# Fitting a helical minibinder to GreA

How do you cover an oily patch of protein without stranding the polar groups around it? This site on transcription elongation factor GreA, from Candidatus Berkelbacteria, mixes prolines and other nonpolar residues with charged side chains and exposed backbone. A binder gains by burying the former, but pays for any water it strips from the latter. All structures and binding effects here are computed, and none is measured.

Target: MMEEIILTDSGREKLEAELVKLKNEDLKEVAEQIKSARELGDLSENADYHQAREKQAFIAGKIAEIEYKLSHGRMADKKGGGGVVAIGSHVILKSTDGEEEYDIVGATEADPLAGKISVSSPIAKAIMGHKSGDKVEVETPAGEQKFKIKKIT

Starting binder, 93 residues: GKEEIIDEFLSEQKGVSEEEKEFIKSAALRMIEKLGIDEEKLEKIAERARKSKSKNKLALFLLIIMNFGDADSEFFKELRREYLEFKEELAKQ

The predicted pose of the binder on its target:
């Protein structure tokens, strides 16, 4: 049994954009490279030709992979917190002290002042893989802070 | 400087003993030094905590600082150990 592929709106858009580039730009470029290499002579010994053919196969494989994900992926449920906290999630955390909002991002995109926290940060590690309604705790030098995951988008 | 920013923020917090303020100040100074948080950034963190509707602005201040770091770092593990020892000592009186 293959695991279910879950897509967000932004994840689907990124896959669709990548697919367009591969089909309309990269595949055409490698086809021209193959054509040019064939015009230069003996193909059995032509390293440029063989490299271009390997690149063509790689691009075709990448296209097939993306098409599979787009055809077999399910959109995340928008009602009732459609999944678990993951990279790319926007989360609302509720405590007795109020609410906090965070975007879970990669390390290079982190900006904690703007609420963009890396997957390795203390808050992200505490909530990663949890679902809406779950309670988590984060330890600080001033004590434990308790949050309930109110919403995941 | 950085120490003055932290001192000012802590003086605004109610319900925190002087002993707790001293521990928290030491922990905060070590965190910002380890994480490379400069004075300008520290001021912005303090202001975000002040402007928050949170009832516990101190906890928010510390959480924002901690989110610059890695949860699994040896540094944060040692701070957690020190906090537990501090609380144990307070319970003994």

Every swap is in the binder, and each mutant is made from, and compared with, the best design so far.

## The surface around target P112 and P122

Q: Does F76K make this a better binder?

A: No, a far worse one is predicted. F76, in binder helix 5, rests against target P122, whereas the mutant has no reliable placement. Lysine is probably a poor substitute for an aromatic face against proline.

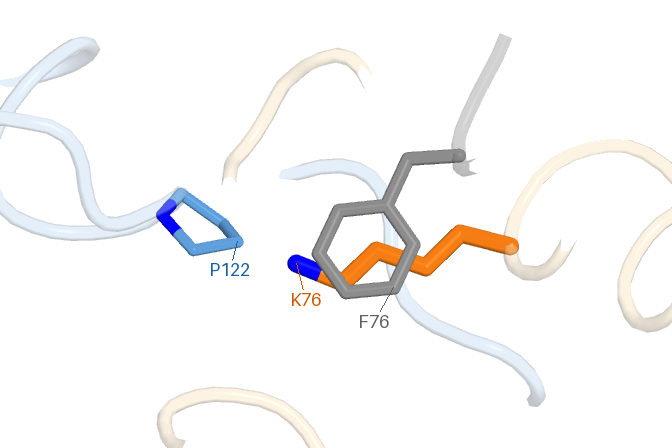
F76K near target P122, with the old side chain gray, the new one orange and target residues blue. These views use one predicted model apiece and draw its polar contacts as dashes; the discussion ignores those that don't recur across predictions.

Q: With L63A and F76L, does the binder become less sticky?

A: Yes, much less, in the prediction. L63, in helix 4, nestles among target I123, V138, T140, Q145 and F147. Alanine could leave a cavity there, but the bound arrangement is uncertain and F76 changes too, so neither swap can be blamed alone.

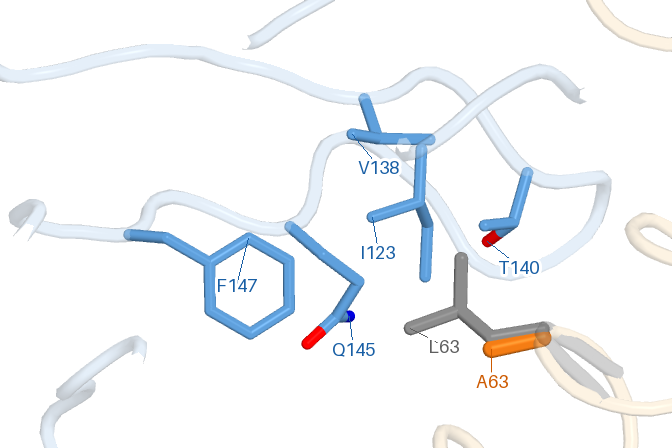
L63A with target I123, V138, T140, Q145 and F147.

Q: True or false: F68T would boost affinity.

A: False; predicted affinity falls sharply. F68, in helix 4, covers target P112, and the mutant yields no trustworthy complex. Small, polar threonine presumably cannot replace that broad ring.

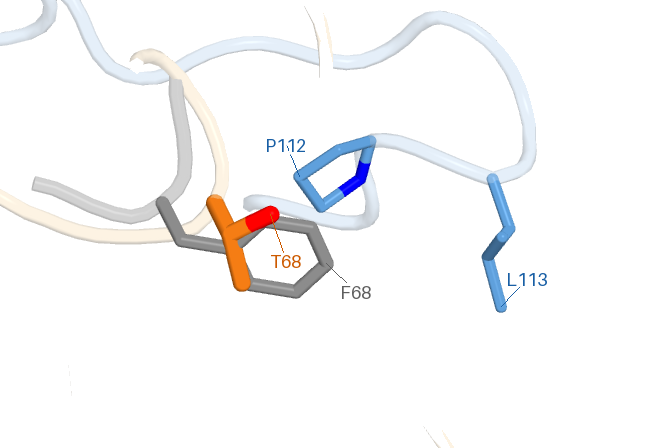
F68T beside target P112 and L113.

Q: Does R80N improve the binder?

A: No, it is predicted to be about the same. R80, in helix 5, forms a salt bridge with target E139, while asparagine simply touches that residue. The charge pair seems to add little, perhaps because water competes for both partners.

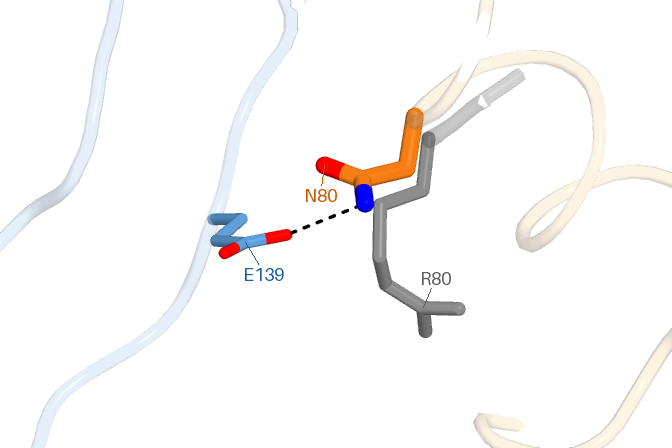
R80N beside target E139.

Q: Does F68Q leave the binder less sticky?

A: Yes, far less, as modelled. Glutamine still reaches target P112, but binder N67 loses touch with it, and binder Y83 loses its hydrogen bond to the target G143 backbone. Reaching the proline is apparently not enough without a broad nonpolar surface.

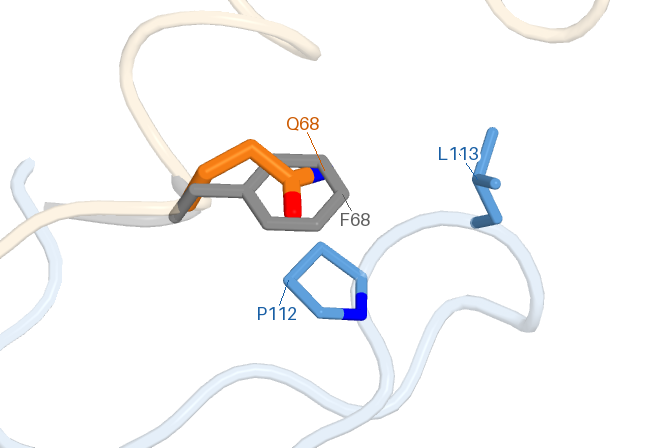
F68Q beside target P112 and L113.

Q: True or false: F68L with F76Y would raise affinity.

A: False; computed affinity drops steeply. The phenylalanines that meet target P112 and P122 both change, and no dependable binding mode emerges. Leucine stays oily and tyrosine stays aromatic, so exact shape may matter, though their effects cannot be separated.

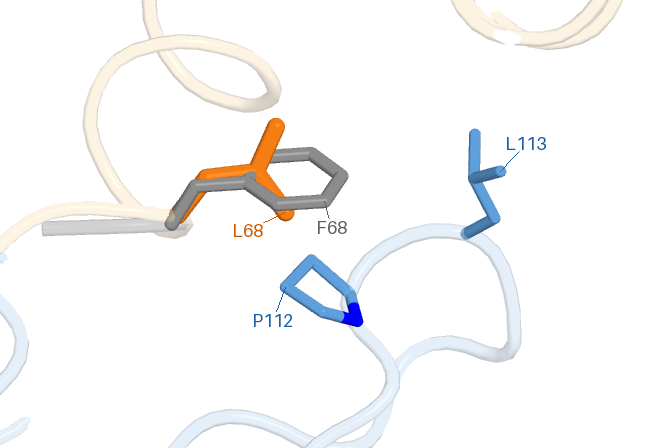
F68L beside target P112 and L113.

## The target loops at P141 and D97

Q: Do L62W and G69H make a better binder?

A: No, the prediction is far worse. L62, in helix 4, touches target P141 and A142; tryptophan keeps only A142. Binder F23, I24 and A27 also lose that loop, although M66 and L79 gain P141. Loop position 69 only grazes target S120 to P122, before and after. Tryptophan may crowd the P141 loop, but histidine could share the blame.

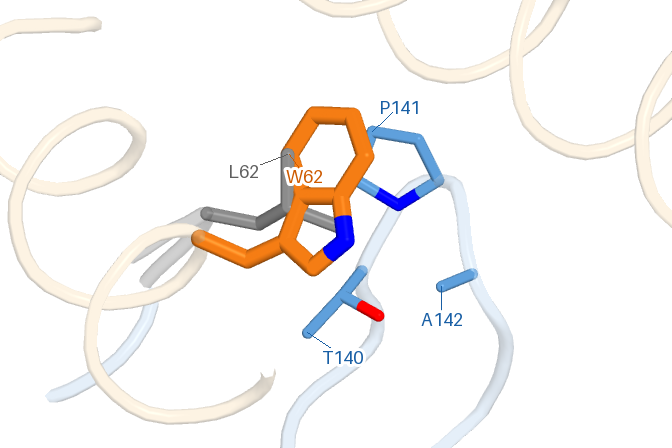
L62W against target T140, P141 and A142.

Q: Is the N56L mutant less sticky?

A: Yes, it is predicted to bind less well. Both residues, in the loop before helix 4, lie against target D97, so the contacts do not explain the loss. A polar amide may simply be a better neighbour for aspartate.

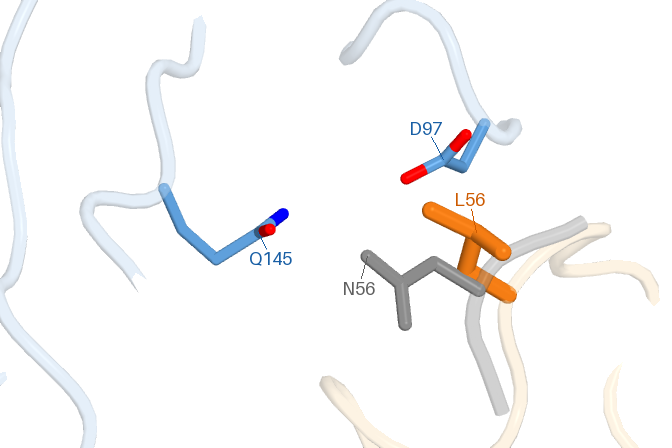
N56L near target D97 and Q145.

## Along binder helices 4 and 5

Q: True or false: L63R with N67I would strengthen binding.

A: False; predicted binding is much weaker. N67, in helix 4, contacts target P112, I117, S121 and I123, and hydrogen-bonds to the I123 backbone. The mutant cannot be placed with confidence. Putting a charge in L63's oily pocket is a plausible cause, but isoleucine may contribute.

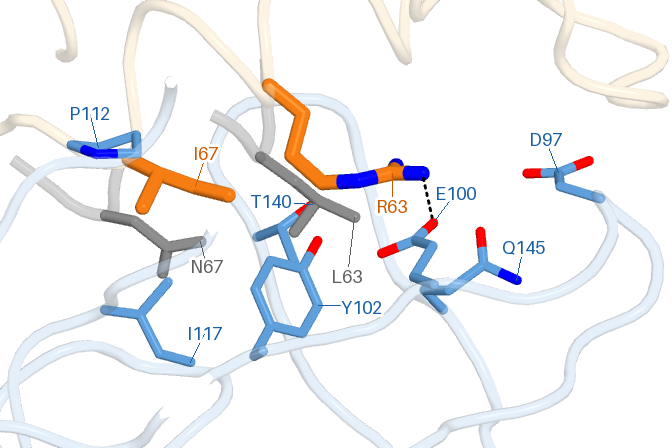
L63R and N67I among target D97, E100, Y102, P112, I117, T140 and Q145.

Q: Does K87R make this a better binder?

A: Yes, a better one is predicted. K87, in helix 5, has no lasting contact with the target, whereas arginine reaches A142 and G143. Binder Y83 gains a hydrogen bond to the target E139 backbone and L84 meets E139, while a few contacts elsewhere lapse, including F76 with P122. The charge is unchanged, so arginine's reach and flat tip probably help. K87R is carried forward.

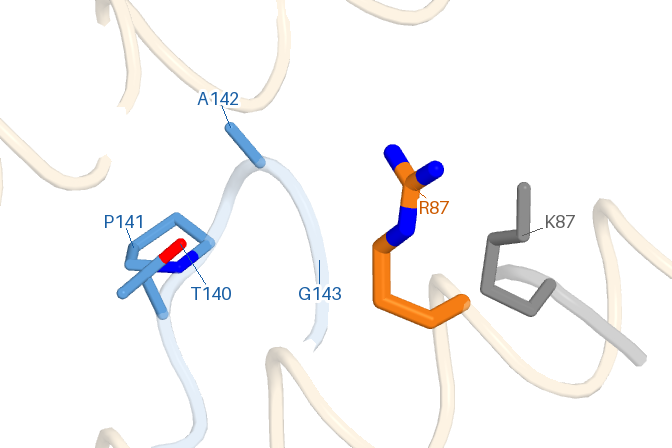
K87R beside target T140, P141, A142 and G143.

Q: With N67E and F68T added, does the binder become less sticky?

A: Yes, the modelled loss is large. Glutamate keeps the hydrogen bond to the target I123 backbone and adds one to S121, but loses I117. Threonine still touches P112. F68T was already damaging alone, so this says little about glutamate.

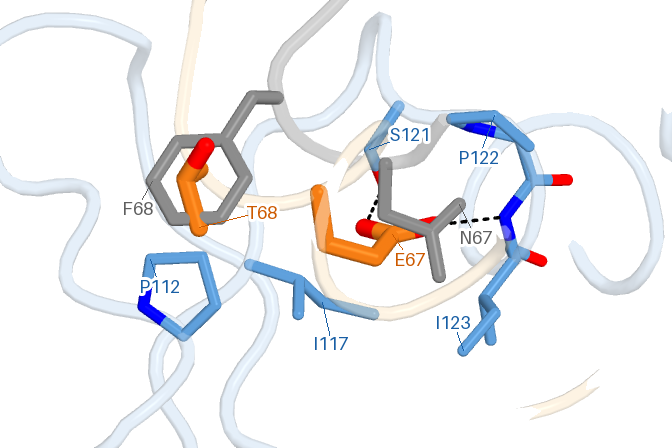
N67E and F68T, with the old binder laid onto the new pose, near target P112, I117, S121, P122 and I123.

Q: True or false: N67A with G69A would boost affinity.

A: True, predicted affinity rises greatly. A67 keeps only target P112, giving up the backbone hydrogen bond. A69 skims S120 to P122 as glycine did, and binder F76 regains P122. Why would less contact help? Alanine may spare the cost of burying an amide at 67, or stiffen the backbone at 69. Neither is tested alone, and both join K87R in the best design so far.

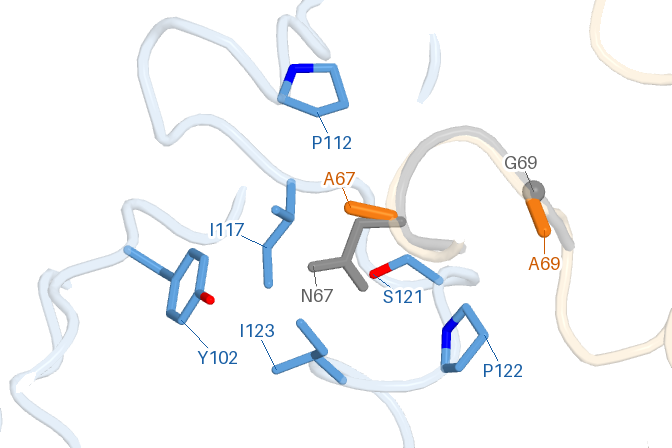
N67A and G69A near target Y102, P112, I117, S121, P122 and I123.

Q: Does R80Y make a better binder?

A: No, a worse one, by prediction. Tyrosine trades the salt bridge for contact with target E139 and G143. Binder contacts around P141 reshuffle, and K41 loses target L113. Since asparagine was tolerated earlier, the ring's bulk is a likelier cause than the missing charge.

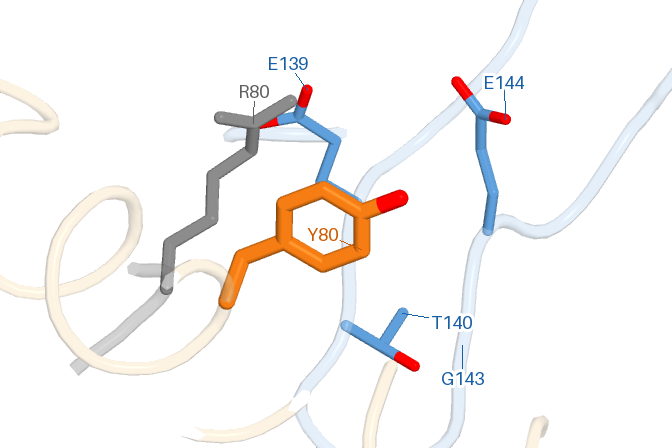
R80Y, with the old binder laid onto the new pose, near target E139, T140, G143 and E144.

## Helix 4 against target T140 and P141

Q: Does M66N make the binder less sticky?

A: Yes, much less sticky in the model. M66 lies against target P122 and T140. Asparagine keeps both, adds P141 and hydrogen-bonds to the E139 backbone, while binder I24 and A27 lose P141. The new bond probably cannot repay the loss of methionine's nonpolar bulk.

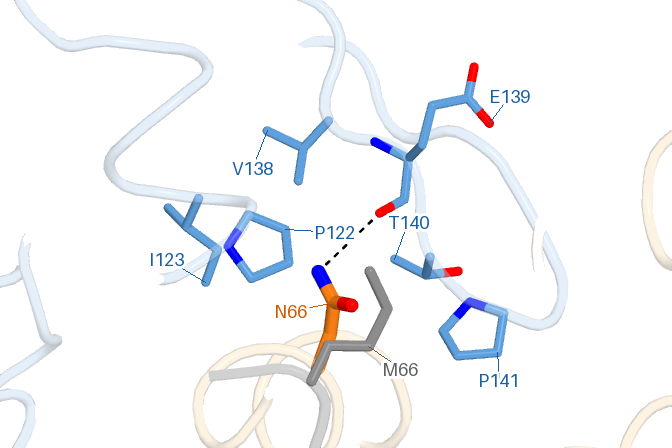
M66N among target P122, I123, V138, E139, T140 and P141.

Q: True or false: L62Y would raise affinity.

A: False; expected affinity falls a long way. Tyrosine touches target T140 and P141 but gives up A142. Binder I24 loses P141, and R87 loses A142. Together with the tryptophan mutant, this suggests that large rings disturb the fit around this loop.

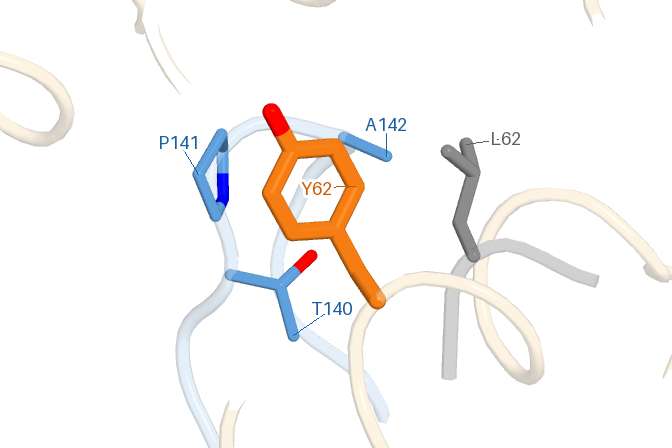
L62Y against target T140, P141 and A142.

Q: Does M66D improve the binder?

A: No, it is predicted to be far worse. Aspartate exchanges target P122 and T140 for P141, and binder L63 slips off V138 and T140. Like asparagine, it is probably too short and polar here, with the added cost of a charge to shelter from water.

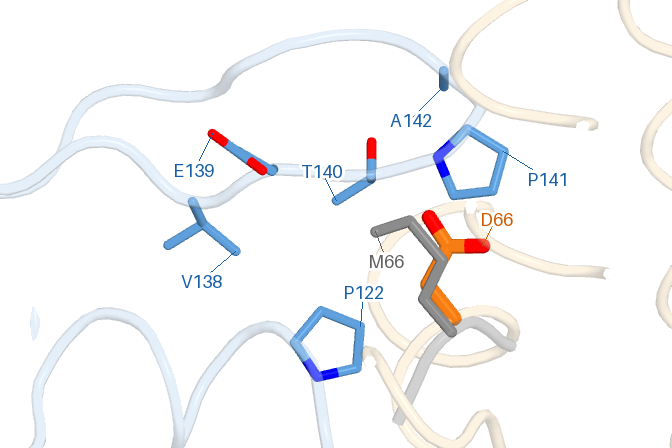
M66D among target P122, V138, E139, T140, P141 and A142.

## What this surface asks of a binder

The best design overall carries N67A, G69A and K87R. It is predicted to bind far better than the start, with a confidently modelled interface.

Final binder: GKEEIIDEFLSEQKGVSEEEKEFIKSAALRMIEKLGIDEEKLEKIAERARKSKSKNKLALFLLIIMAFADADSEFFKELRREYLEFREELAKQ

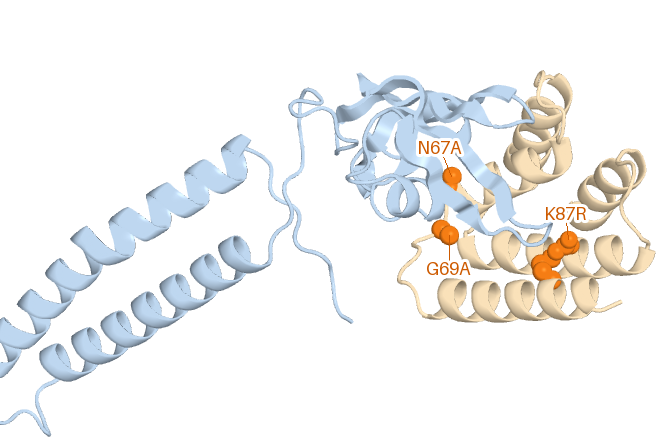
The final complex, with the target pale blue, the binder pale orange and side chains that differ from the start as orange spheres.

The predictions favor a nonpolar core on the binder: phenylalanines at 68 and 76 against target P112 and P122, methionine at 66 against P122 and T140, and leucine at 62 against P141 and A142. L63 fills the pocket by target I123, V138 and F147, although it was only changed alongside other swaps. Alanines at 67 and 69 are favored as a pair.

Around that core, the predictions favor arginine at 87 beside target A142 and G143, and asparagine over leucine at 56 beside D97. Position 80 appears to manage without its salt bridge.

They argue against polar or charged replacements at 66, 68 and 76, and against large rings at 62 and 80. In these models, an extra hydrogen bond does not make up for a poorer nonpolar fit.